Designing a minibinder against an MSMEG_0570 family protein

The target, an MSMEG_0570 family protein from Actinomycetes: MPEMTFVVRWPDGATQNCYSPSLVMHDHLRAGDDYSVADFCQRCTTALREAAERVRAKYGFACTSAAATIDEITGTAQRFESDARVHIVDMYPPLPATPNSQAAS

The starting binder: DNYSQREIYRAFFSIVLEHLDAIDEHGEIEEVKRLFLRKFERFYEKYRDYMSEELYRMLMRVMEVIRSN

Structure prediction before any mutation:
């Protein structure tokens, strides 16, 4: 299953199951880490817009599933201060069994 | 209706992005083309009676692009 779910805990303790149509979120988030609300939103929108742009460049249409997740996350984030903390509870599935750093950065 | 439109669109874009990842990793080789044409054909068979006109057009576009390469 190439789709993924990432579960986050918002500053008020509520959890949210977020959807991505690809594993791209692994390039931007790590399970167990904390991010400010502003940083979390920027990471998610960057990742999902990258996925959407790949789709547009190759096939010429919008990636509506990525856009929906951006809307959900940014909508929820408006309830909190930008420097409040978001915790990444889980990211499923984990990265496939390939080297995480094939080339030195 | 056995499937929500959200579920169908999620399934579609998951295959699309998996295909793009395979291209990035392996290139546009025949093995990748055959695999993903099969995945999209199975997607069509499963969802054909439930998909929107918009989604059908996107599916046809993707398969056309794959076949043209």
């Amino acid at each position: 299953m190439p789709e993924m779910t990432f579960v986050v805990r918002w500053p008020d303790g509520a959890t949210q199951n977020c959807y991505s149509p690809s594993l791209v979120m692994h390039d931007h988030l790590r399970a167990g880490d904390d991010y400010s609300v502003a940083d979390f939103c920027q990471r998610c929108t960057t990742a999902l817009r990258e996925a959407a742009e790949r789709v547009r460049a190759k096939y010429g249409f919008a990636c509506t599933s990525a856009a929906a997740t951006i809307d959900e996350i940014t909508g929820t984030a408006q309830r909190f201060e930008s420097d409040a903390r978001v915790h990444i509870v889980d990211m499923y599935p984990p990265l496939p069994a390939t080297p995480n750093s094939q080339a030195a950065s | 209706d056995n499937y929500s439109q959200r579920e169908i669109y999620r399934a579609f874009f998951s295959i699309v992005l998996e295909h793009l990842d395979a291209i990035d990793e392996h290139g546009e080789i025949e093995e990748v083309k055959r695999l993903f044409l099969r995945k999209f054909e199975r997607f069509y068979e499963k969802y054909r009676d439930y998909m929107s006109e918009e989604l059908y057009r996107m599916l046809m576009r993707v398969m056309e692009v794959i076949r043209s390469n």

All structures and binding outcomes described here were predicted by computation, and none was measured.

Design 1. R10Y/V62Y lowered predicted affinity relative to the starting binder. In helix 1, tyrosine traded R10's backbone hydrogen bond to target Y19 for hydrogen bonds to target S65 and T69. In helix 3, Y62 lost valine's contact with target Y59, while binder F12 and M58 came away from target F61. Disturbed packing may have outweighed the new bonds, though neither change was tested alone.

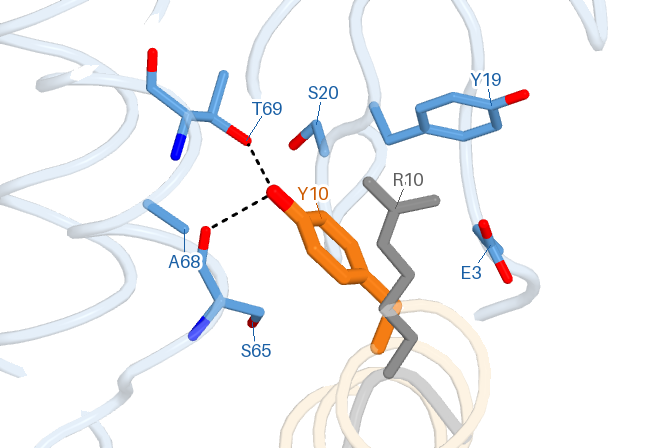
R10Y near target Y19, S65 and T69, with the old side chain gray, the new one orange and target residues blue. Throughout, dashed lines are the polar contacts of just the one model drawn; some don't hold up in repeat predictions, and the text doesn't count them.

Design 2. E28R was predicted to be severely damaging. The binder's loop glutamate had formed a salt bridge with target K58, and with arginine there the binder could not be placed reliably. Putting like charges together probably turned attraction into repulsion.

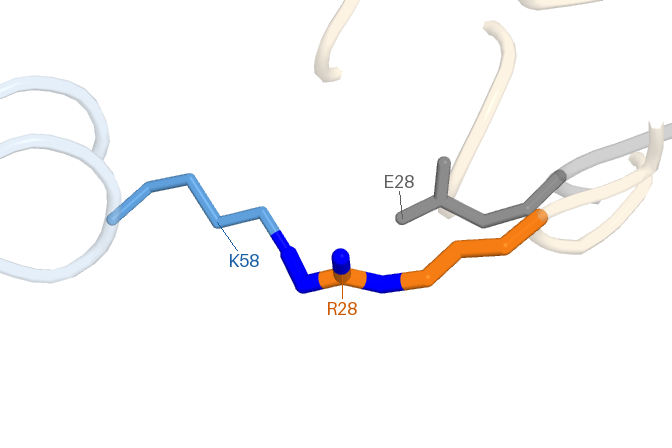
E28R beside target K58.

Design 3. With D21P, predicted affinity fell. Binder D21 had paired with target R54, whereas proline made no lasting contact. Both the missing salt bridge and proline's tendency to disrupt a helix could have contributed.

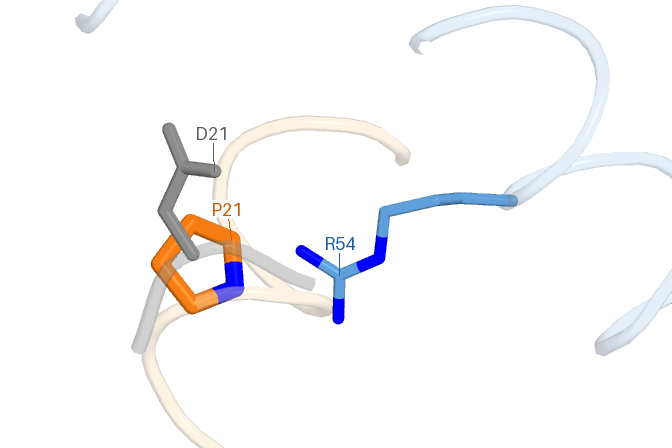
D21P beside target R54.

Design 4. S14F was predicted to be tolerated, leaving affinity about level. The helix 1 serine had only brushed target P2, E3 and P21, while phenylalanine rested against target E3, M4 and P21. The added contact brought no evident benefit, and serine stayed.

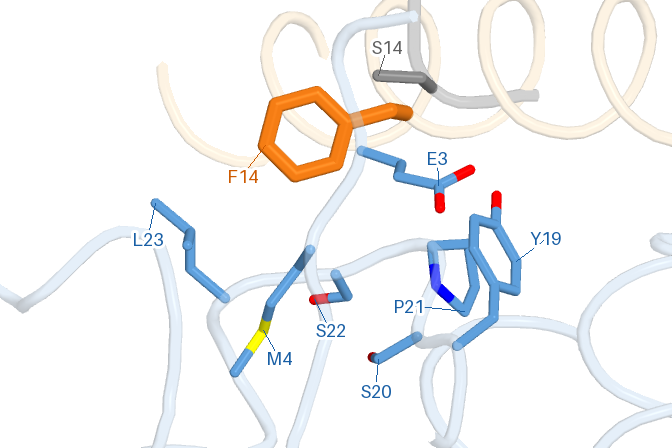
S14F among target E3, M4 and P21.

Design 5. Y9R raised predicted affinity and was carried forward. Both side chains at this helix 1 position merely grazed target T64 and S65, so the contacts did not explain the gain.

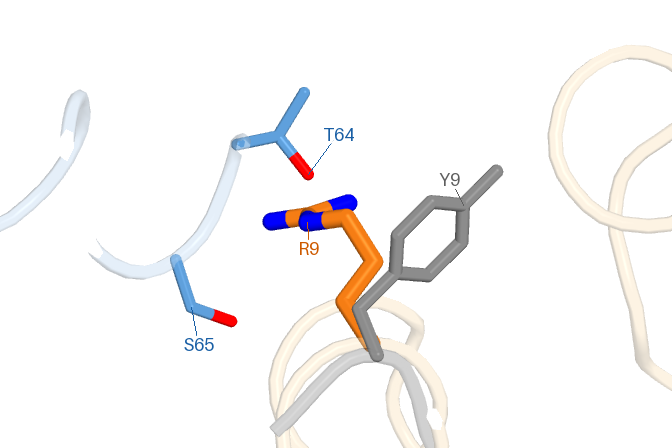
Y9R near target T64 and S65.

Design 6. L55I/M58Q was predicted to be advantageous, and the pair joined Y9R in the best design so far. In helix 3, neither residue at position 55 touched the target consistently, and Q58 lay against target F61 as methionine had. Binder R9 now settled onto target T64 and S65, suggesting a subtle repositioning that could not be assigned to either change.

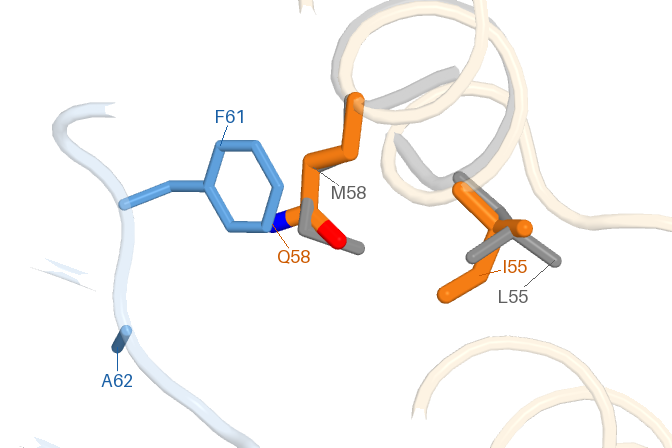
L55I/M58Q with target F61 and A62.

Design 7. Predicted affinity fell sharply with F13V. From helix 1, the phenylalanine had covered the target stretch from F61 to S65, whereas valine reached only target P21 and C63. A short, branched side chain probably could not fill the space the ring had occupied.

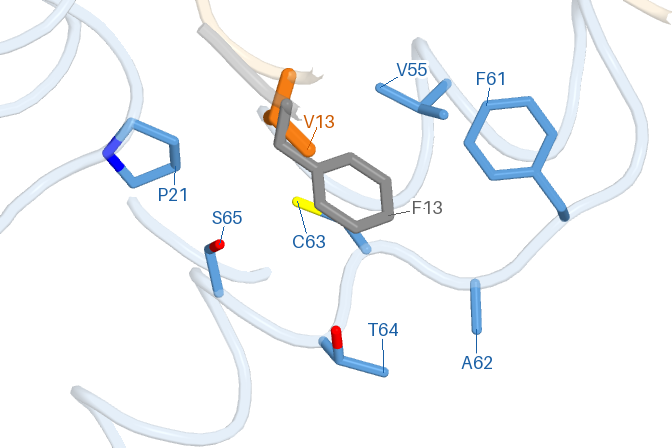
F13V against target P21 and the stretch from F61 to S65.

Design 8. I23D/E54L left predicted affinity essentially unchanged and was not kept. Binder I23 had skimmed target K58, and binder E54 target T64, but neither replacement held a contact. Both positions appeared peripheral, and an acid placed near the lysine did not automatically form a salt bridge.

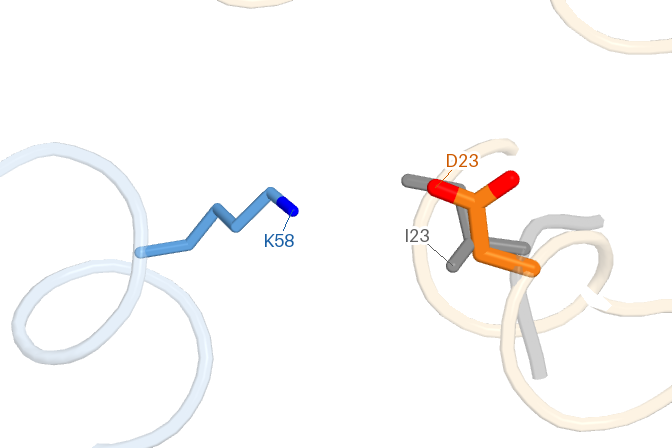
I23D near target K58.

Design 9. V62K was predicted to be damaging. The valine had nestled against target Y59 and F61; lysine kept only F61, from which binder F12 and Q58 withdrew. The similar rearrangement in design 1 suggested that these aromatic rings suited a compact, nonpolar neighbor at position 62.

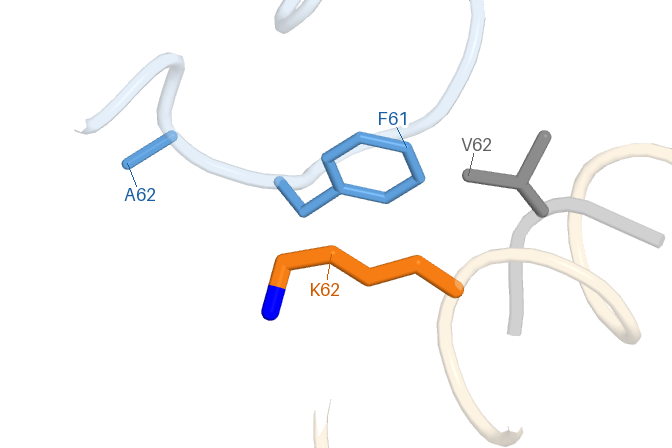
V62K near target F61 and A62, with the old binder overlaid on the new pose.

Design 10. S14K/I23E reduced predicted affinity. Binder K14 touched target E3, as serine did in the best design so far, and binder E23 gained a salt bridge to target K58. These contacts left the decline unexplained, but showed that a new charge pair need not improve a design.

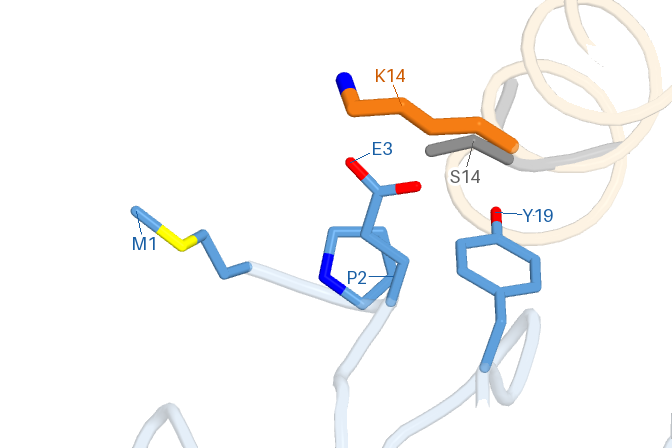
S14K near target P2, E3 and Y19.

Design 11. R9Y/I55L sent predicted affinity steeply down. Binder Y9 retained arginine's contact with target T64 but lost S65, and position 55 remained off the interface. This agreed with the preference for arginine in design 5, although the share owed to I55L was unknown.

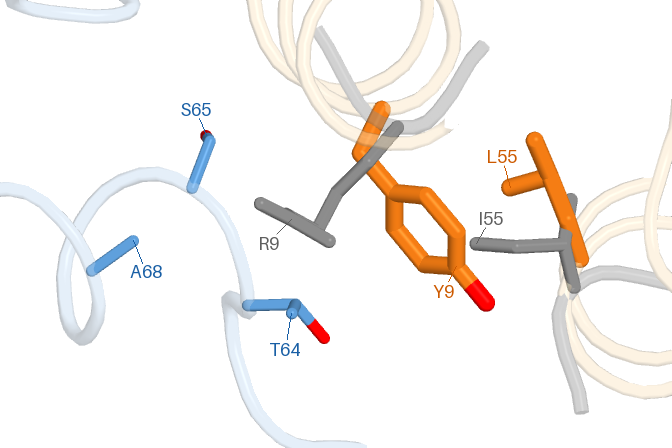
R9Y/I55L with target T64, S65 and A68.

Design 12. H19Y was predicted to be tolerated, without any clear gain. The binder's histidine had hydrogen-bonded to target Y59, which the new tyrosine scarcely reached. That bond therefore seemed dispensable, though histidine was retained.

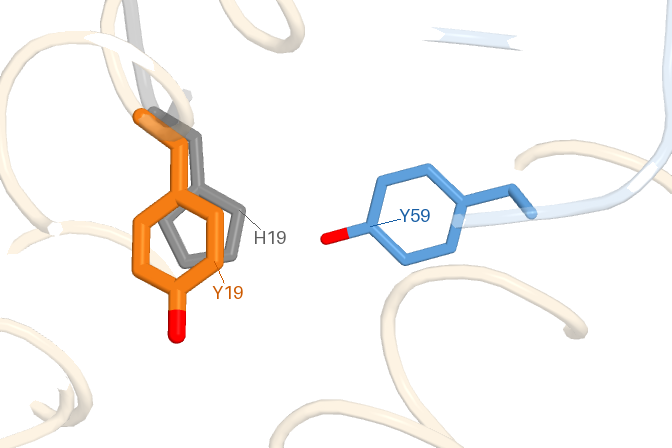
Binder H19Y beside target Y59.

Design 13. Predicted affinity dropped with V16A/Q58M. In helix 1, V16 had spanned target V55 and Y59; alanine stayed against Y59 and added a backbone hydrogen bond, but lost V55. Binder position 58 still met target F61. Reduced nonpolar packing was a plausible cause, but the return to methionine could also have mattered.

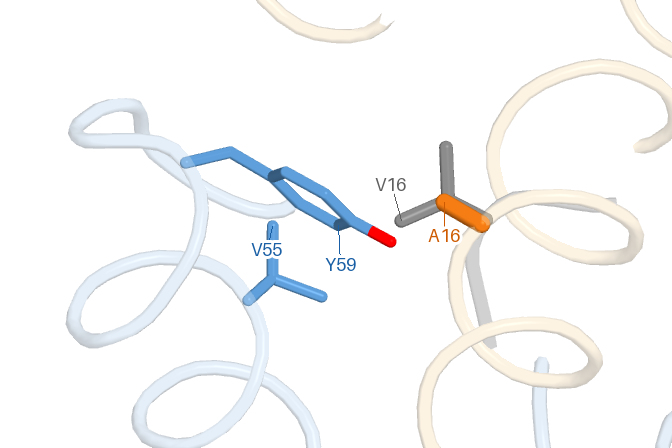
V16A next to target V55 and Y59.

Design 14. F13H/V16K was predicted to be highly damaging. Binder F13 had lain along target F61 to S65, and V16 against target V55 and Y59; once they were replaced, no trustworthy arrangement of the complex emerged. Burying a polar ring and a charge against this largely nonpolar surface was probably costly, though their effects could not be separated.

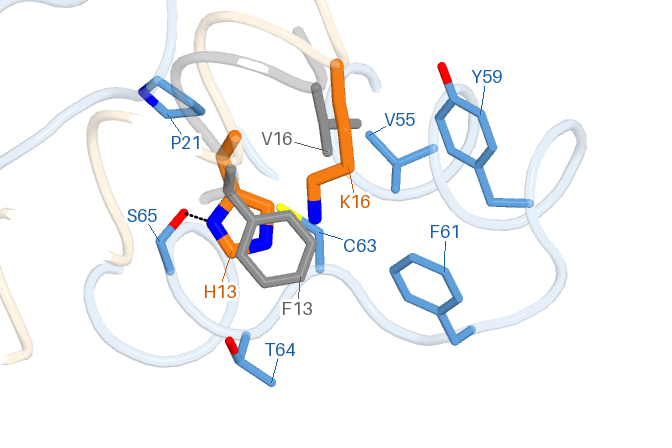
F13H/V16K with target V55, Y59, F61 and C63.

Design 15. R10G caused a large fall in predicted affinity. Arginine had leaned on target Y19, while glycine made only glancing contact with target E3 and S65. Removing the side chain likely cost useful packing, and glycine's flexibility may also have loosened helix 1.

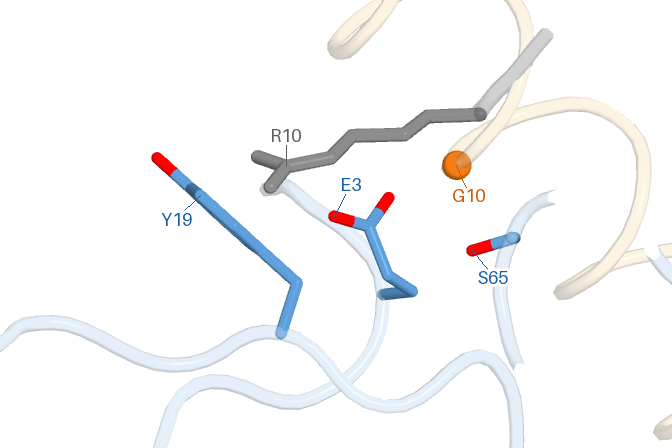
R10G near target E3, Y19 and S65.

Design 16. Predicted affinity rose with L17F, and the change was kept. From helix 1, leucine had contacted target P21, A51 and V55. Phenylalanine preserved these contacts and extended to target P2, S22 and C63. The larger ring apparently filled this mostly nonpolar site better, even though binder F13 gave up target A62 and T64.

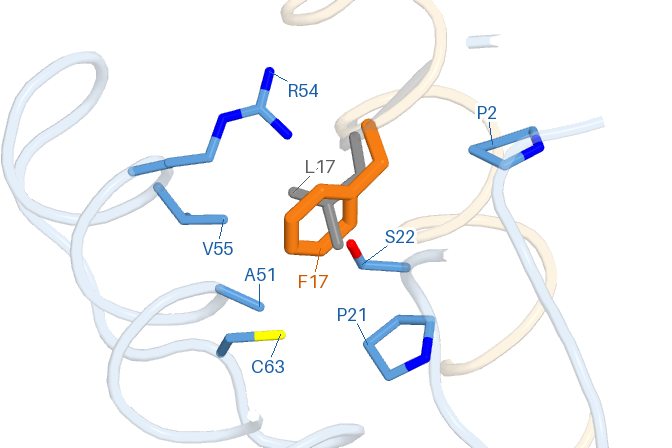
L17F among target P2, P21, S22, A51, V55 and C63.

The best design overall was design 16, which carried Y9R/L17F/L55I/M58Q. Its predicted affinity was far above that of the starting binder, and its interface was modelled with confidence.

Its sequence: DNYSQREIRRAFFSIVFEHLDAIDEHGEIEEVKRLFLRKFERFYEKYRDYMSEEIYRQLMRVMEVIRSN

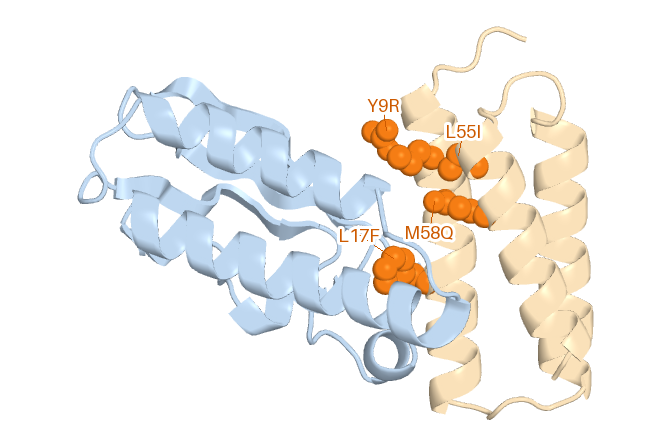
The whole final complex, with the target pale blue, the binder pale orange and side chains that differ from the start as orange spheres.

The predictions favored a hydrophobic face on binder helix 1: a large ring at F13 against target F61 and C63, another at F17 between target P21 and V55, and aliphatic V16 and L20 against target V55 and Y59. L20 was never varied, so its role rested on contacts alone. From helix 3, a compact V62 suited target Y59 and F61, while I55 and Q58 were supported only as a pair.

Around this core, the predictions favored arginine at binder positions 9 and 10, the former beside target T64 and S65 and the latter on target Y19. They also favored acids facing the target's basic residues, with binder D21 and the untested D24 at target R54, and binder E28 at target K58. The changes tried at binder positions 14, 19, 23 and 54 offered no gain. The things to avoid were shrinking the hydrophobic core or making it polar, crowding position 62, reversing the charge at position 28, and replacing contact residues in helix 1 with glycine or proline.